A binder for this site on a polyketide cyclase had to meet two kinds of surface at once: a helical face bearing hydroxyl and carboxylate groups, which are costly to strip of water, and a neighbouring hydrophobic patch of leucines and proline with an aspartate at its edge. The candidate was a nanobody, numbered here sequentially along its chain rather than by an antibody scheme. All structures were computed, and each mutation's effect was judged from the predicted interface, not measured.

Target sequence: MAKVEYSAVVDGGAERVWDVLKRFGKISQWHPAIPQSVIEDGQPDGLVGCIRRLTLQDGAILREQLLSIDAVNLQFSYRFVEAPLPVDNYVLTVRLIPLTGKDETVILWSATFDTREPDPAGQWTSTIESLIVGGHESLQVYLNQTATA

Starting nanobody: QVQLVESGGGLVQPGGSLRLSCAASGFITRSYNRAWFRQAPGKEREGVSWLIGRGDIPTYVDSVKDRFTISRHNANNTVYLQMNMLKPEDTAIYYCAAAWPFSLLRSRDKADYWGQGTQVTVSS

In silico complex, binder last:
């Protein structure tokens, strides 16, 4: 079992950051590498068990199922149902921690997964880290572009 | 609007060397995989070398392994391709490319962003 953990600050208050991230089916609005996103089968966005179907820039499909969402603790988790990566049992957990007295939020990103083949060079761990960090950076750009003064 | 800019192409004799550079701007961060592709006359564009993930894990096609070296300068996110022992069959337009990690892992011939290309000619 491999693990990737990443934590960093975004310039935005936790309520605002949560409002963006809790809209599970709307990731294409803020993530430039994901041009299309829809919740499958007409299910309500944010219903535990709902699946977002993502179309990536090269046309590949990534399907992710919401496992948990906790608006009190500002935490949610999801798994890959179908992914264009040779990993299994992928679960990502995202948690927001407001910084007291600041319009800033710490985001804790934690992923666990298994590689289908041995990975001594750490290629899949490095790739998953890049996905997580890239998502964090995309979110920061989006928050900057939609900030109200 | 231009995200990737190549430079360093030119005419060189067999056995010679060239160093290509690829500057990145805008939202192409270190989280994107970076790559070099080439297209010879009358042929399809093919991948040559990749930097995978934030760990900068280099990968090469067999035909250039041990002759080409891909690298990155941390300060400016510029990626290089050092090409040594050049052969006439290396003659091509070389493109730098960037891809979100899923793209490069699934397809060696696809990328999300492309430069304009720089000509490399190895004449006998």
């Amino acid at each position: 079992m491999a693990k990737v953990e990443y934590s960093a600050v975004v310039d935005g208050g936790a309520e605002r950051v949560w409002d963006v991230l809790k809209r599970f089916g709307k990731i294409s609005q803020w993530h430039p590498a994901i041009p299309q996103s829809v919740i499958e089968d007409g299910q309500p966005d944010g219903l535990v068990g709902c699946i977002r179907r993502l179309t990536l820039q090269d046309g590949a499909i990534l399907r992710e199922q919401l496992l948990s969402i906790d608006a009190v603790n500002l935490q949610f988790s999801y798994r890959f149902v179908e992914a264009p990566l040779p990993v299994d049992n992928y679960v990502l957990t995202v948690r927001l921690i407001p910084l007291t007295g600041k319009d800033e939020t710490v985001i804790l990103w934690s992923a666990t997964f298994d590689t289908r083949e041995p990975d001594p060079a750490g290629q899949w761990t490095s790739t998953i880290e890049s996905l997580i960090v890239g998502g964090h950076e995309s979110l920061q750009v989006y928050l900057n572009q939609t900030a109200t003064a | 609007q231009v995200q990737l800019v190549e430079s360093g192409g030119g005419l060189v004799q067999p056995g010679g060397s060239l160093r290509l550079s690829c500057a990145a701007s805008g939202f192409i961060t270190r989280s994107y995989n970076r790559a070099w592709f080439r297209q010879a006359p009358g042929k399809e564009r093919e991948g040559v070398s990749w930097l995978i993930g934030r760990g900068d894990i280099p990968t090469y096609v067999d035909s250039v392994k041990d002759r080409f070296t891909i690298s990155r300068h941390n300060a400016n996110n510029t990626v290089y391709l050092q090409m040594n022992m050049l052969k006439p069959e290396d003659t091509a337009i070389y493109y730098c490319a960037a891809a979100w990690p899923f793209s490069l892992l699934r397809s060696r011939d696809k990328a999300d962003y492309w430069g304009q290309g720089t000509q490399v000619t190895v004449s006998s």

At the outset, the binder's CDR1 hydrogen-bonded to target Glu137, and CDR2 lay along the same helix from Ser126 to Val133. In CDR3, Trp100, Pro101, Phe102 and Leu105 supplied nonpolar contacts, while Arg106 paired with target Asp58.

The first round, S31N in CDR1, brought a predicted gain. Serine had hydrogen-bonded to target Glu137 and the backbone of Gly134, whereas asparagine only grazed that stretch of helix. Elsewhere, binder Ile57 reached target Ser126 and binder Arg106 bonded to the backbone of Asp58, although Phe102 and Leu105 in CDR3 lost some packing. These mixed changes did not clearly explain the gain. The Asn31 design became the incumbent.

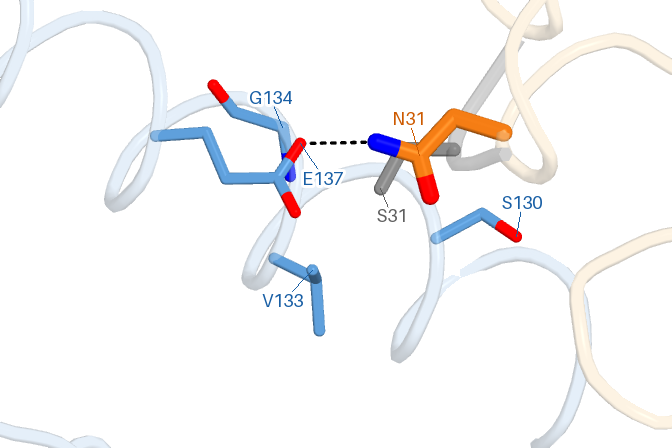
S31N beside target Ser130, Val133, Gly134 and Glu137, with the old side chain gray, the new one orange and target residues blue. Only one of the repeated predictions is pictured each time, with dashes for its possible hydrogen bonds; the text counts only contacts that most of the models share.

In the second round, I52S in CDR2 caused a large predicted loss. Ile52 had made a backbone hydrogen bond to target Ser126, and the variant could not be placed reliably on the target. Since serine retains the same backbone groups, the isoleucine's nonpolar bulk may have been what held the loop in position.

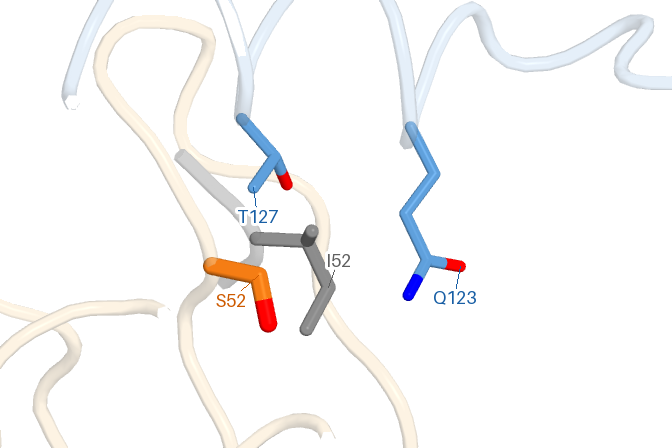
I52S with target Gln123 and Thr127.

A predicted loss followed from N31F in the third round. In place of asparagine's light contacts, the ring lay against the target's His31, Ala33 and Gly134. Binder Arg30 gained a salt bridge to target Glu137 and CDR3 added packing, but binder Arg54 lost its backbone hydrogen bond to Ser130. The ring may have won its contacts by disturbing the fit along the helix.

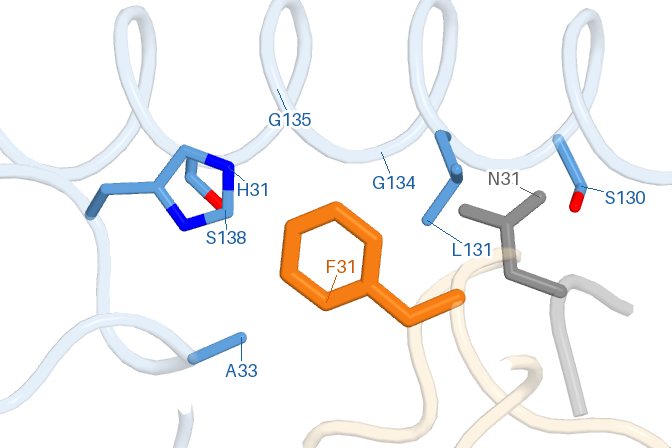
N31F among target His31, Ala33, Ser130, Leu131 and Gly134.

The fourth round introduced G55R in CDR2 and gave a predicted gain. Glycine had offered only a backbone hydrogen bond to target Ser126. Arginine kept it, lay against Thr125, Ser126 and Glu129, and formed a salt bridge with that glutamate, while binder Leu105 regained target Trp124. A long side chain ending in a positive charge plausibly suited this acidic part of the helix. Arg55 joined Asn31 in the incumbent.

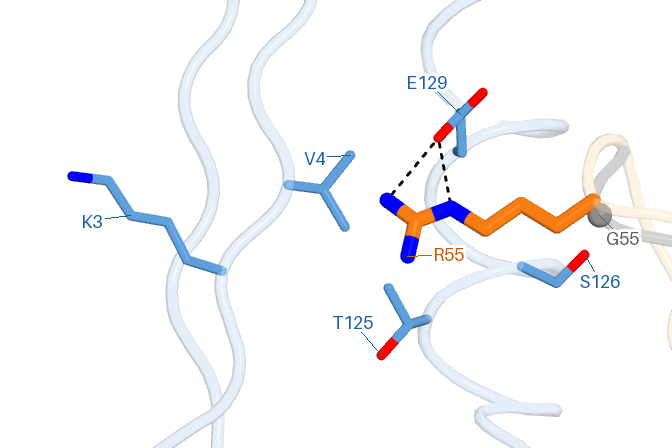
G55R near target Thr125, Ser126 and Glu129.

R55L, in the fifth round, produced a large predicted loss. Leucine preserved the backbone bond and packing at target Ser126 but gave up Thr125 and Glu129, including the salt bridge. This suggested that arginine's value lay in its charge and reach, which hydrophobic bulk could not replace.

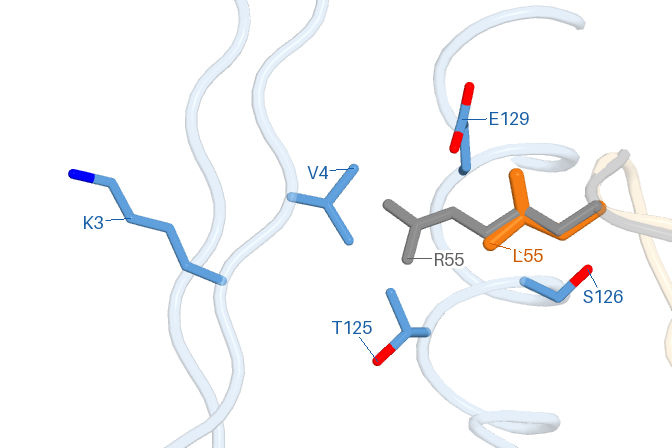
R55L near target Thr125, Ser126 and Glu129.

The sixth round, R108G in CDR3, left the prediction essentially unchanged. Arginine's hydrogen bond to target Gln123 disappeared, glycine found no lasting contact, and binder Leu105 slipped off target Trp124. The bond apparently contributed little, as is common when water can substitute for a polar partner. The incumbent kept Arg108.

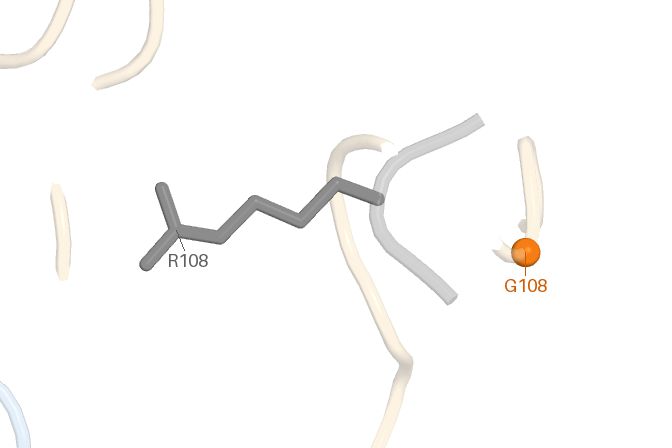
R108G, with the old binder laid onto the new pose and no target residue close enough to draw.

The reversion N31S in the seventh round led to a predicted loss. In the incumbent, Asn31 by now rested on target Val133 and hydrogen-bonded to Glu137, whereas serine contacted and bonded to Ser130. The longer amide seemed better placed to reach the glutamate, and the order of preference agreed with the first round.

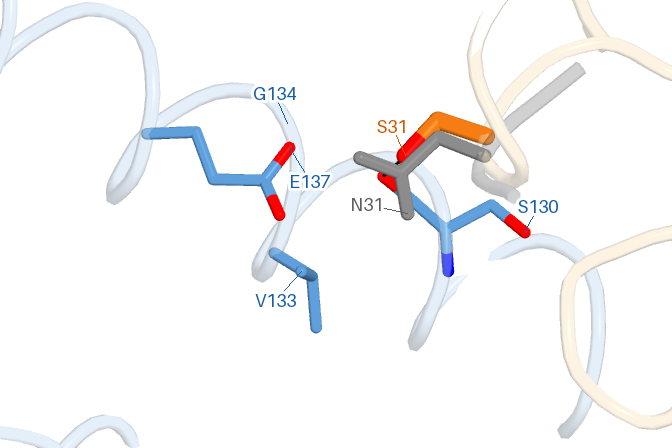
N31S beside target Ser130, Val133, Gly134 and Glu137.

In the eighth round, I57L in CDR2 incurred a large predicted loss. Isoleucine had covered target Ala121, Gly122, Gln123 and Ser126. Leucine kept all but Ala121, and binder Trp100 gained contact with the target's His31. So small a change hardly accounted for the result, though moving the branch point away from the backbone may have altered the loop's shape.

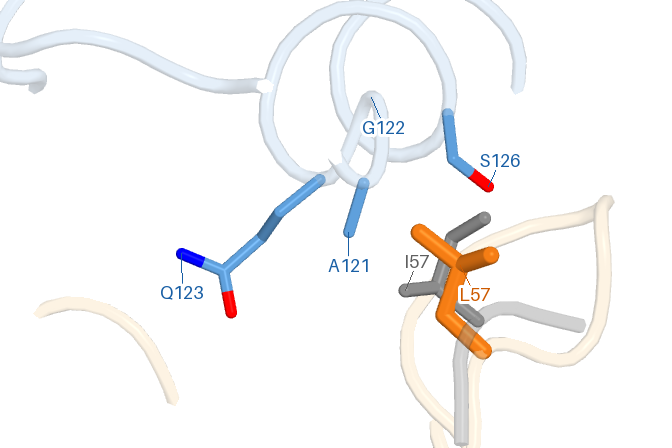
I57L with target Ala121, Gly122, Gln123 and Ser126.

The ninth round tried G53A in CDR2, and the predicted loss was large. Gly53 had only brushed target Ser126, Thr127 and Ser130. Alanine made a backbone hydrogen bond to Ser126, but the binder's Asn31, Ile52 and Ile57 lost interactions with Glu137, Gln123 and Ser126, respectively. Even a methyl group appeared to shift the binder on the helix.

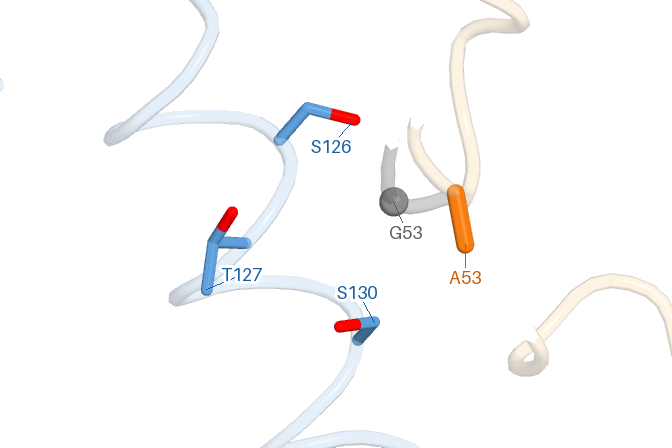
G53A with target Ser126, Thr127 and Ser130.

With I52T, the tenth round registered a predicted loss. Threonine, β-branched like isoleucine, retained both the packing against target Gln123 and the backbone bond to Ser126. Binder Arg108 lost its bond to Gln123, but the sixth round had suggested that this bond was dispensable. The contacts therefore left the loss unexplained, although both threonine and serine pointed to a need for a larger, nonpolar side chain.

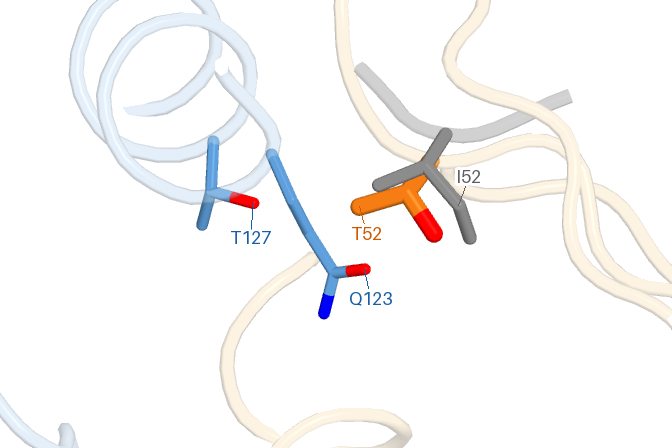
I52T with target Gln123 and Thr127.

The eleventh round, L105G in CDR3, yielded a predicted gain. Leucine had lain against target Leu85, Trp124 and Thr127, while glycine merely skimmed Pro84, Leu85 and Trp124. However, binder Leu104 now took up Trp124 and Phe102 extended to target Leu62, although Ile57 let go of Gly122. Removing the side chain may have freed the loop to seat its other hydrophobic residues better. Gly105 was carried forward with Asn31 and Arg55.

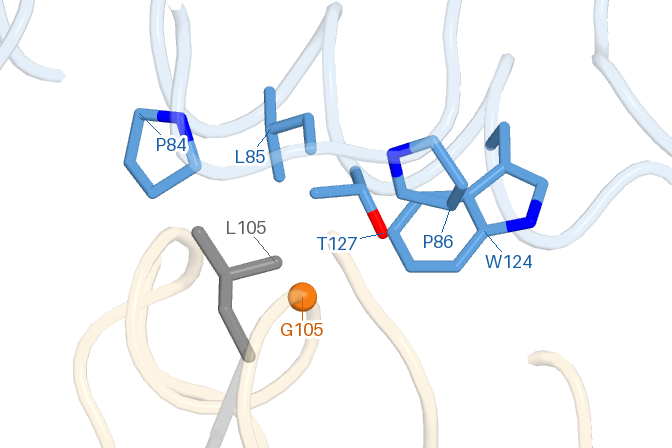
L105G among target Pro84, Leu85, Trp124 and Thr127.

A large predicted loss came from G53S in the twelfth round. Where glycine had made only glancing contact, serine hydrogen-bonded to target Ser126 and Ser130. In exchange, binder Ile52 and Arg54 each lost a backbone bond to Ser126, and Arg55 lost its packing against Glu129. The new bonds seemed to displace a better arrangement made by the neighbours.

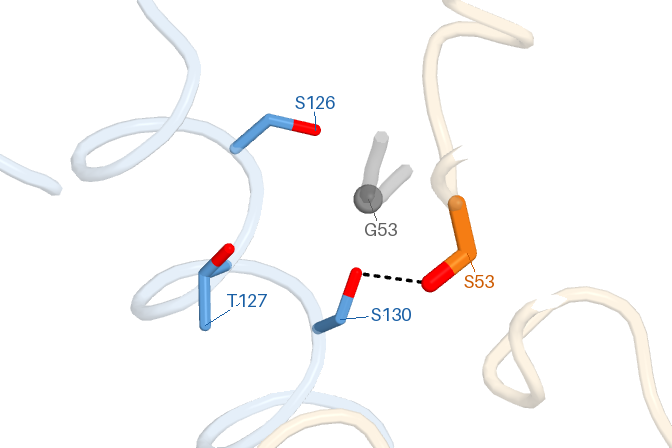
G53S with target Ser126, Thr127 and Ser130.

N31G, in the thirteenth round, resulted in a predicted loss. Asparagine's packing against target Ser130 and Val133 and its bond to Glu137 gave way to faint contacts with Ser130 and Gly134. Binder Thr29 and Arg30 picked up Glu137, but Arg55, Ile57 and Leu104 each shed a packing contact. The neighbouring residues apparently could not make up for the missing amide.

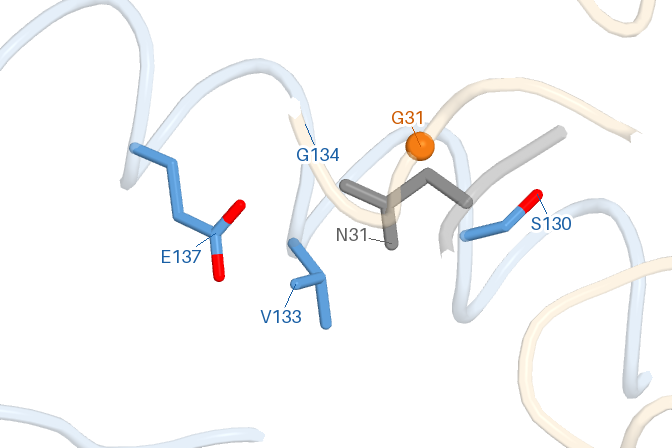
N31G beside target Ser130, Val133, Gly134 and Glu137.

The fourteenth round made the mutation N31D, also at a predicted loss. Aspartate has nearly the shape of asparagine, but it replaced a hydrogen-bond donor to target Glu137 with a negative charge close to that carboxylate. Repulsion was the likely cause, though binder Leu104 also parted from target Trp124.

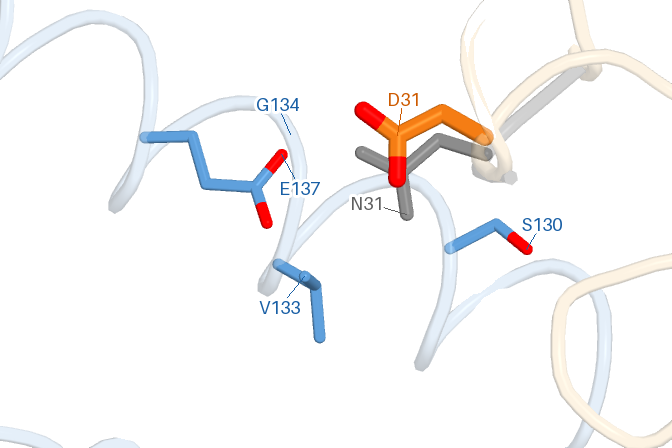
N31D beside target Ser130, Val133, Gly134 and Glu137.

In the fifteenth round, G53R gave a large predicted loss. Glycine had sat lightly against target Ser126, Thr127 and Ser130, and with arginine no dependable model of the complex emerged. Together with alanine and serine, this implied that the position either lacked room for a side chain or needed a backbone conformation peculiar to glycine.

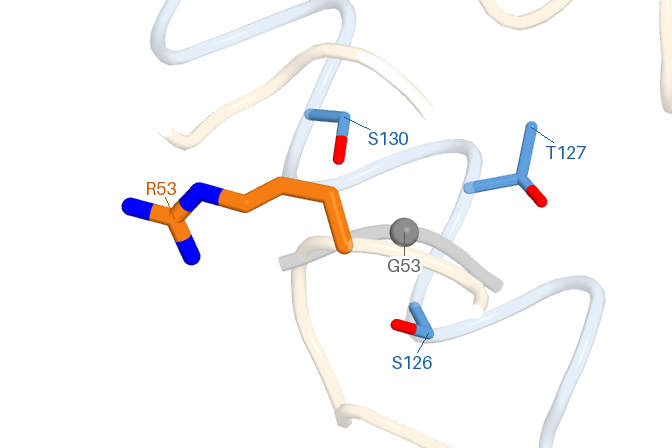
G53R, with the variant laid onto the earlier design's pose beside target Ser126, Thr127 and Ser130.

The best design thus carried S31N, G55R and L105G. It represented a large predicted gain over the start, and its interface was modelled with moderate confidence.

Final nanobody: QVQLVESGGGLVQPGGSLRLSCAASGFITRNYNRAWFRQAPGKEREGVSWLIGRRDIPTYVDSVKDRFTISRHNANNTVYLQMNMLKPEDTAIYYCAAAWPFSLGRSRDKADYWGQGTQVTVSS

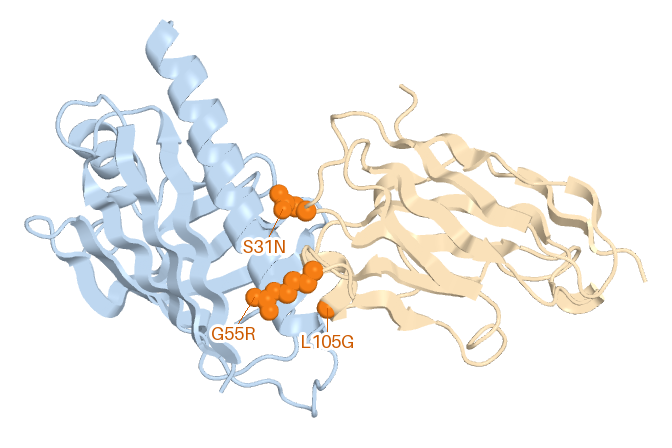
The whole final complex, with the target pale blue, the binder pale orange and the side chains that differ from the start as orange spheres.

Along the target's helix, the predictions favored a binder that answered each of two glutamates with a suitable partner: a neutral amide at position 31 for Glu137, and a long, positively charged side chain at 55 for Glu129. The CDR2 backbone at 52, 54 and 55 bonded to target Ser126, with Arg54 also engaging Ser130 and Val133. That loop fared best with glycine at 53 and isoleucine at 52 and 57. On the hydrophobic side, the favored design placed the ring of Phe102 among the target's leucines and Pro84, flanked by Trp100 and Pro101, with Leu104 on target Trp124, glycine at 105, and Arg106 paired with target Asp58. The side chain at binder position 108 mattered little.

The predictions disfavored every side chain tried at 53, smaller polar residues at 52, leucine at 55 or 57, and an acidic, aromatic or shorter residue at 31. Added contacts tended not to pay when they came at the expense of the CDR2 fit against the helix.